# Fitting a nanobody to a uracil-DNA glycosylase family protein

The surface this nanobody covers is a largely nonpolar patch, formed by a strand with neighboring loops and helices and edged by a lysine and a glutamate. It belongs to a uracil-DNA glycosylase family protein from Alphaproteobacteria, and the sequence shown may be just one domain.

Target sequence: EQERALIKPPLTVALGATAARSLTGKTVTISRAREAPLTLADGSECWVTVHPSFLLRIPEEDRKAAERARFVEDLRRIKARAEELTS

Starting nanobody: QVQLVESGGGLVQAGGSLRLSCAASRRLSIFYEIAWFRQAPGKEREFVAKIRWGDGTTTYGDSVKGRFTISRDKGKNTVYLQMDSLKPEDTAVYYCAATLVRFVDPDGYIYNYWGQGTQVTVSS

A model of the two together, with the target as the first chain:
């Protein structure tokens, strides 16, 4: 838990509830956590989105397409934020 | 924009060695992690190795562990994949990939930046 300070703390992305729980120590509801970044114990930003394997298991085609589009948008926003932090 | 470019691929006999290089249009230090993947015809893309730029921590896929070494040279702004004891099964297009962020993924890895790939062919 007590780690060396980094020059620039990494932006962390949790893919799915298991990953989010691993990082936060708490059960995380993806739909809620997905809307805004969390702050980890070390002060760094944590963004949460679905695991890609979840998308593969959606049986209804319209919902699968919508969830894929949301996932892609999450990654776009994360990339933009990461680029902002590394500029 | 960041572009990744692989080099060093070619034809080599089984048991031989090759060293692949990954360079970028910007300093690689902007990335949290850089990785190599490979894809053989008709197969899914496979994780080969990754290195965390900041501290040099490495991870290898099971099929290459002990034979391949990923490394970084900060002075040359380059990541290498040293491939030893090559087998025909290692024949594939090898891709360099990178991410600005730490992805925590229990099953795999996601990378936002990809090179065009370099062909490695290992003859028996």

Numbering runs sequentially along each chain and follows no antibody scheme. At the start, the nanobody binds mainly through its CDR3 loop, with R102 and V104 hydrogen-bonding, backbone to backbone, to target L11, V13 and L15.

Every structure here, and every gain, loss or lack of change, is estimated by computation rather than measured. Each design makes replacements in the nanobody and is compared with the working design, the best one so far.

## 1. What does V101L do in CDR3?

Prediction: The replacement is harmful in the calculation, so valine stays. V101 rests against target L11 and V13. Leucine keeps these contacts and reaches target I78 and A82, while nanobody R102 picks up target P10. The added contacts do not explain the loss, but they show that touching more need not mean fitting better.

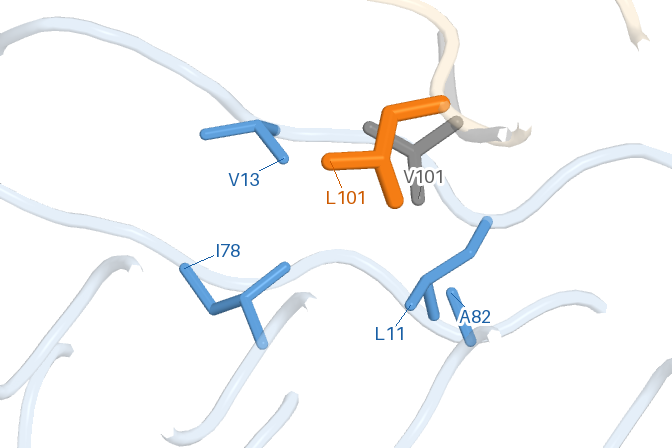
V101L beside target L11, V13, I78 and A82, with the old side chain in gray, the new one in orange and target residues in blue. These views use one predicted model apiece and draw its polar contacts as dashes; some don't hold up in repeat predictions, and the text doesn't count them.

## 2. How does Y113D fare in CDR3?

Prediction: It is strongly disfavored and is dropped. Y113 lies against target K79 and hydrogen-bonds to target E83, whereas the aspartate variant has no reliable bound structure. Aspartate probably offers too little surface to the lysine and brings a like charge toward the glutamate.

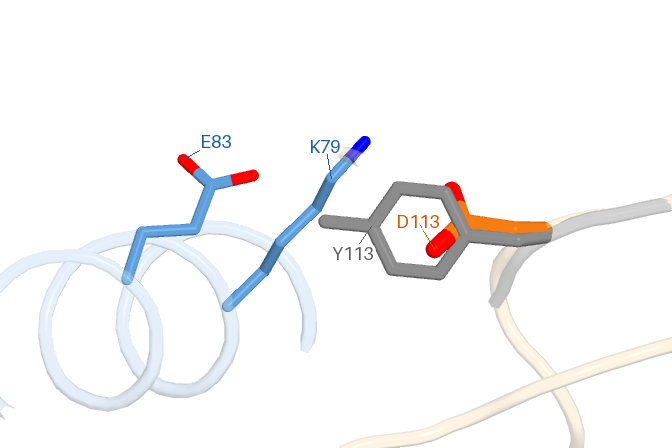
Y113D, laid onto the earlier design's pose, with target K79 and E83.

## 3. What about Y113K at the same position?

Prediction: This is also expected to be very harmful, and tyrosine remains. Lysine could in principle pair with target E83, but it would also approach target K79, and the model cannot place the nanobody with confidence. Since both charge signs fare badly, the ring and hydroxyl may be what matters.

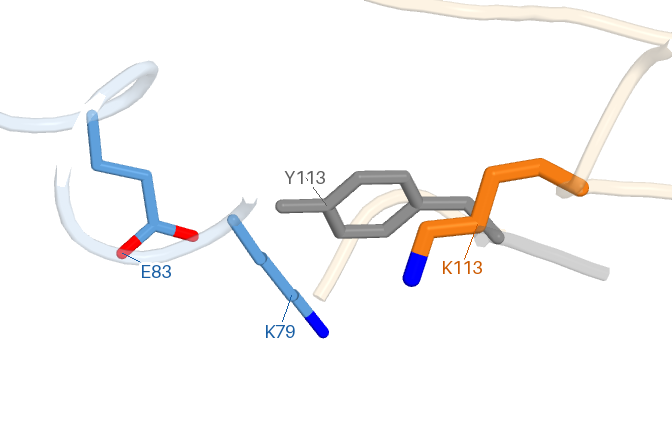
Y113K with target K79 and E83.

## 4. What follows from L100E in CDR3?

Prediction: The calculation heavily disfavors it, so leucine is retained. L100 sits against target A82 and E83 on a helix. With glutamate, the binding arrangement becomes uncertain, plausibly because a nonpolar contact gives way to a negative charge beside another.

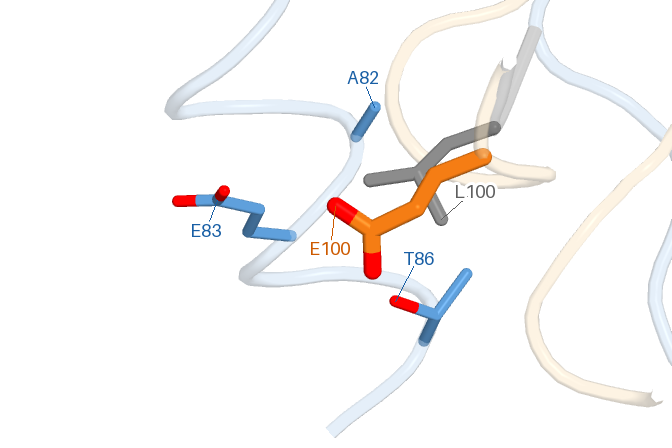
L100E, superimposed on the earlier design's pose, with target A82, E83 and T86.

## 5. What does D105G do in CDR3?

Prediction: D105G is predicted to be helpful and joins the working design. The aspartate only grazes target L15 and H51. Glycine brushes these and target A19, and nanobody V101 now reaches target I78. Removing a charge near nonpolar residues, or freeing the backbone, may let the loop settle better.

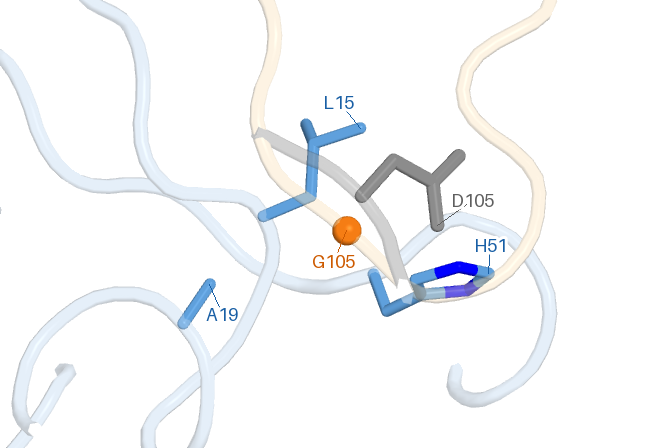
D105G with target L15, A19 and H51.

## 6. How does Y113E fare?

Prediction: It comes out as very harmful and is set aside. No dependable complex replaces the one in which tyrosine meets target K79 and E83. Glutamate is longer than aspartate, so extra reach apparently does not make up for a charge in place of the ring.

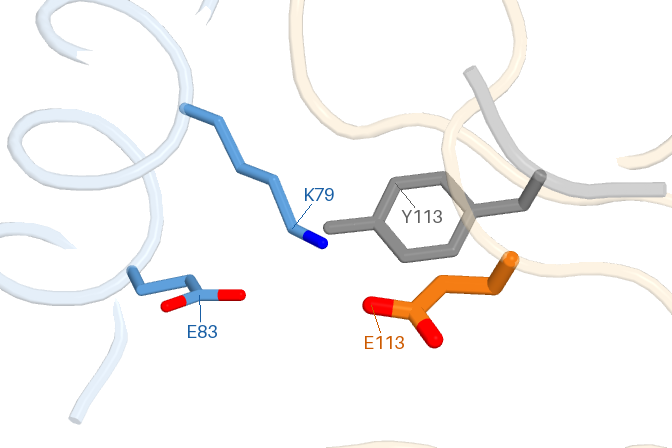
Y113E with target K79 and E83.

## 7. What does V101L do with G105 in place?

Prediction: Here it is harmless but no better, and valine stays. Either side chain touches target L11, V13 and I78, while the leucine variant loses the contact between nanobody I110 and target L15. Leucine helps in neither background, but its cost seems to depend on the rest of the loop.

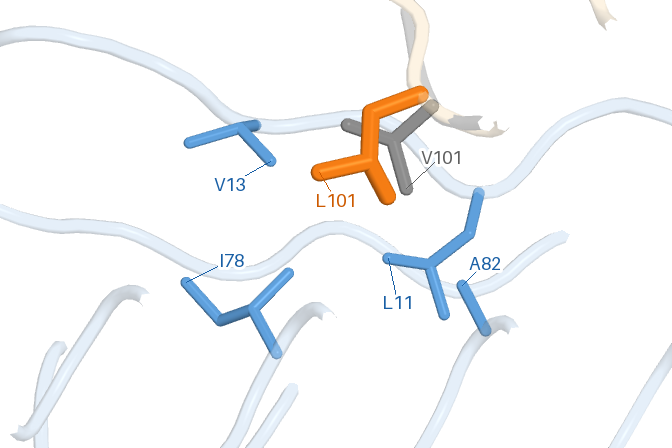
V101L with target L11, V13, I78 and A82.

## 8. What comes of Y32E+Y113H, in CDR1 and CDR3?

Prediction: The pair is strongly disfavored, and neither replacement is kept. Y32 normally leans on target P10, and Y113 on target K79 with its hydrogen bond to E83. The variant cannot be positioned reliably. Losing either tyrosine could be responsible, and this design cannot separate them.

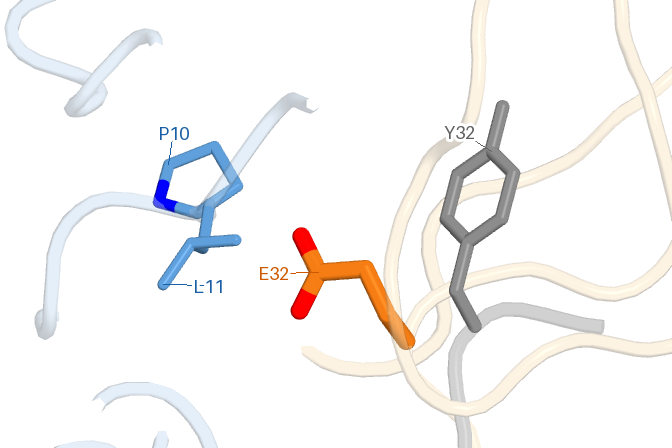
Y32E with target P10 and L11.

## 9. What is the effect of D107S in CDR3?

Prediction: The calculation is about neutral, leaving the working design unchanged. Aspartate and serine both only skim target H51, which suggests that the charge contributes little. Nanobody V101 loses its contact with target I78 at no evident cost.

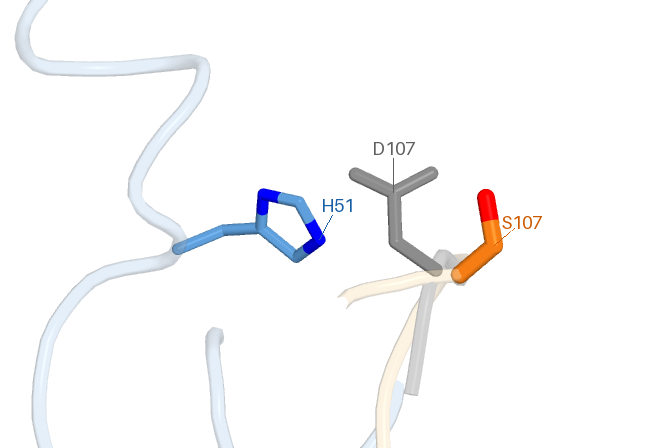
D107S with target H51.

## 10. How does R102M+D107Y fare in CDR3?

Prediction: Together they are predicted to be harmful, and both are discarded. Like arginine, M102 touches target T12 and keeps the backbone hydrogen bond to V13, but it loses the one to L11 and adds contact with P9. Y107 gives up the faint touch on target H51, and nanobody Y32 shifts from target P10 to P9. Weaker strand pairing is a plausible cause, though neither replacement is isolated.

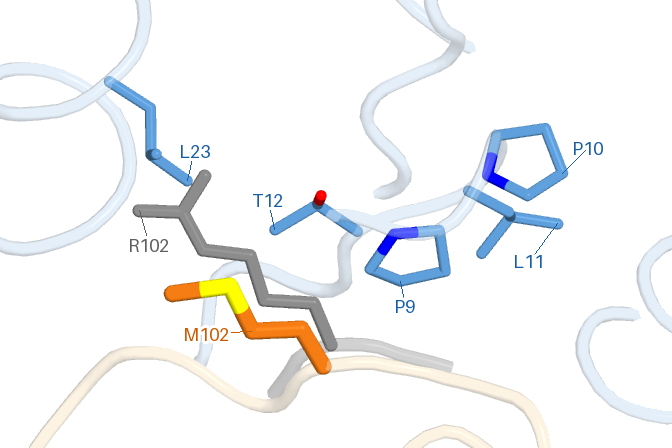
R102M with target P9, P10, L11, T12 and L23.

## 11. What does I30V do in CDR1?

Prediction: It is expected to be harmless, without benefit, so isoleucine stays. I30 rests on target T86, which the shorter valine hardly reaches, and nanobody V101 again loses target I78. Neither contact appears decisive.

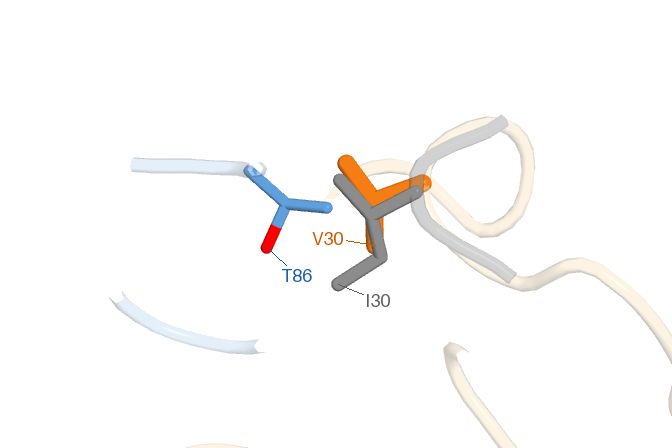
I30V with target T86.

## 12. What comes of G54S+F103V, in CDR2 and CDR3?

Prediction: This pair is favored, and both replacements enter the working design. Position 54 makes no lasting target contact as glycine or serine. F103 touches target V13, L15 and L75, whereas valine keeps only L15. Nanobody I110 moves from target L15 to V13, and V101 loses target I78. A smaller, β-branched residue may suit the strand pairing, but an indirect effect of S54 cannot be excluded.

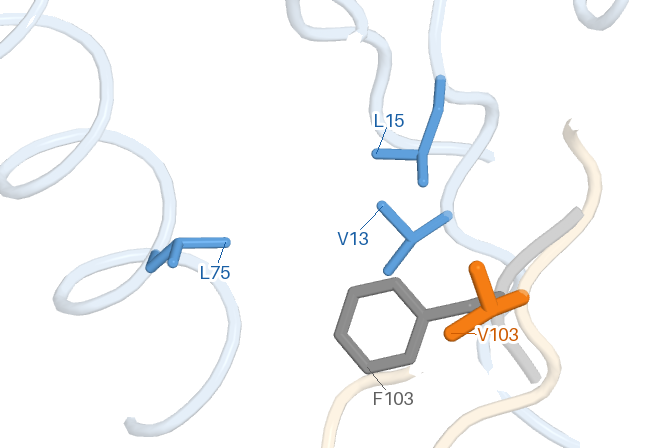
F103V with target V13, L15 and L75.

## 13. What is the effect of G108D in CDR3?

Prediction: The calculation disfavors it, and glycine is retained. G108 lightly touches target L15 and H51. Aspartate makes no consistent contact, and nanobody I110 loses target V13. The loop may need glycine's flexibility here, or may tolerate a charge poorly so near the leucine.

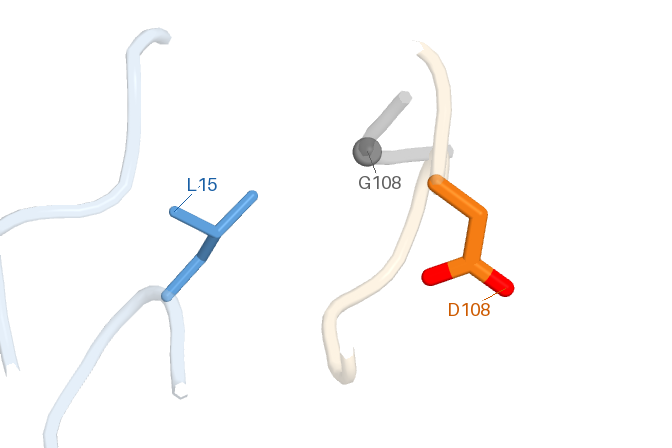
G108D with target L15.

## 14. How does V103G+G105D fare in CDR3?

Prediction: The combination is very harmful in the model and is rejected. V103 lies against target L15, and G105 brushes target L15, A19 and H51, but the variant has no trustworthy bound structure. It removes a nonpolar side chain and undoes a favored replacement. Because the starting nanobody still docks with D105, V103G probably contributes, although it is not tested alone.

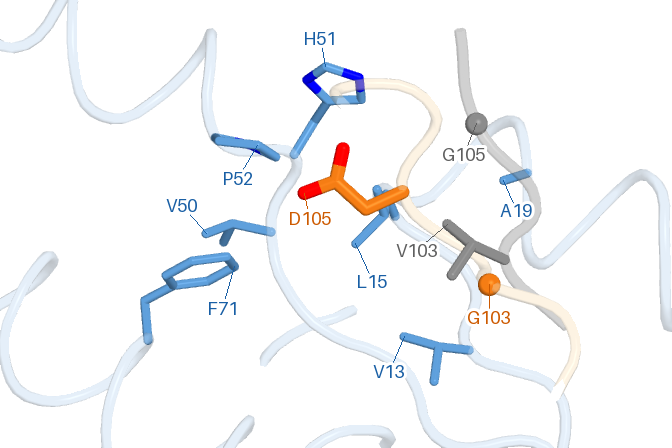
V103G+G105D, overlaid on the earlier design's pose, with target V13, L15, A19, V50, H51, P52 and F71.

## 15. What does V101P do in CDR3?

Prediction: Proline is strongly disfavored, so valine remains. V101 nestles against target L11 and V13, while the proline variant's placement is uncertain. Proline restricts the backbone and lacks an amide hydrogen, which could distort the strand pairing that begins next door at nanobody R102.

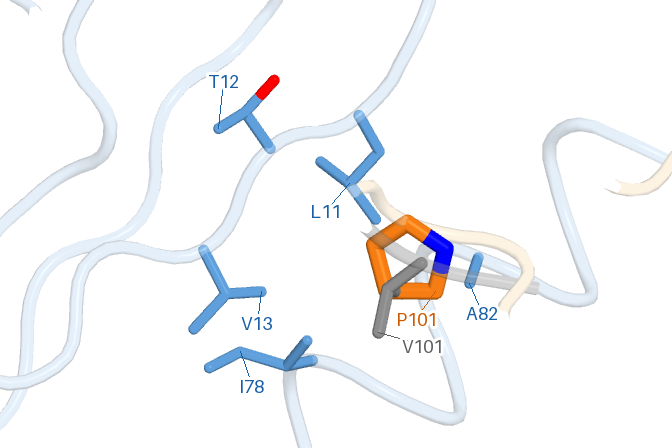
V101P with target L11, T12, V13, I78 and A82.

## 16. What follows from Y32K in CDR1?

Prediction: A large loss makes this replacement harmful, and it is not kept. Lysine still touches target P10, as tyrosine does, but nanobody R102 no longer does. Nanobody R26 gains a hydrogen bond to the backbone of target T86, and Y113 gains contact with target E83. These shifts do not account for so large a loss, though an aromatic ring may suit proline better than a flexible, charged chain does.

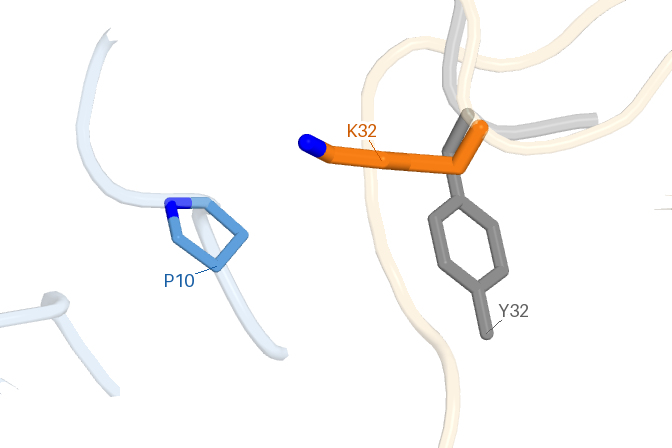
Y32K with target P10.

## Which design comes out best?

The best is design 12, which carries G54S+F103V+D105G. It is strongly favored over the starting nanobody, and its interface is predicted with confidence.

Final nanobody: QVQLVESGGGLVQAGGSLRLSCAASRRLSIFYEIAWFRQAPGKEREFVAKIRWSDGTTTYGDSVKGRFTISRDKGKNTVYLQMDSLKPEDTAVYYCAATLVRVVGPDGYIYNYWGQGTQVTVSS

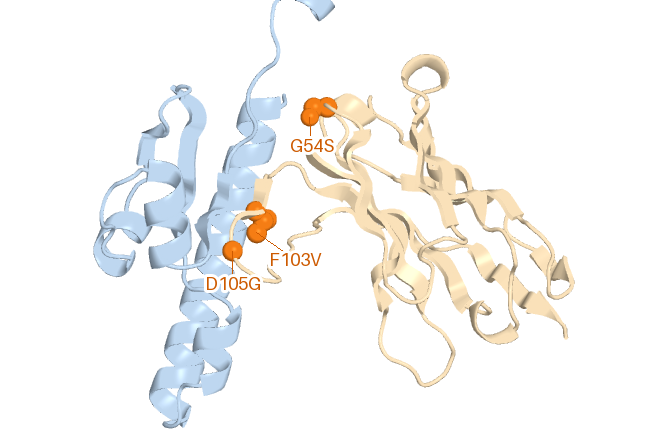
The whole final complex, with the target in pale blue, the nanobody in pale orange and side chains that differ from the start as orange spheres.

## What does this target want from a binder?

The predictions favor a CDR3 that pairs with the target's strand, with the backbones of R102 and V104 hydrogen-bonded to target L11, V13 and L15. Modest nonpolar side chains surround this pairing: L100 at target A82 and E83, V101 at L11 and V13, V103 at L15, V104 at A19 and L23, and I110 at V13 and L75. Nanobody P106 meets target H51 and N112 meets target K79, though neither is varied here.

Tyrosine is preferred at nanobody position 32, against target P10, and at 113, hydrogen-bonded to target E83. Glycine is favored over aspartate at 105 and 108, while positions 30 and 107 tolerate a smaller side chain. Valine at 103 and serine at 54 are supported only as a pair.

The calculations argue against the charged replacements tried at 32, 100 and 113, against proline at 101, and against the pairs R102M+D107Y and V103G+G105D. Extra contact alone is a poor guide: the predicted gains come with less bulk or charge in the middle of CDR3 and the strand pairing intact.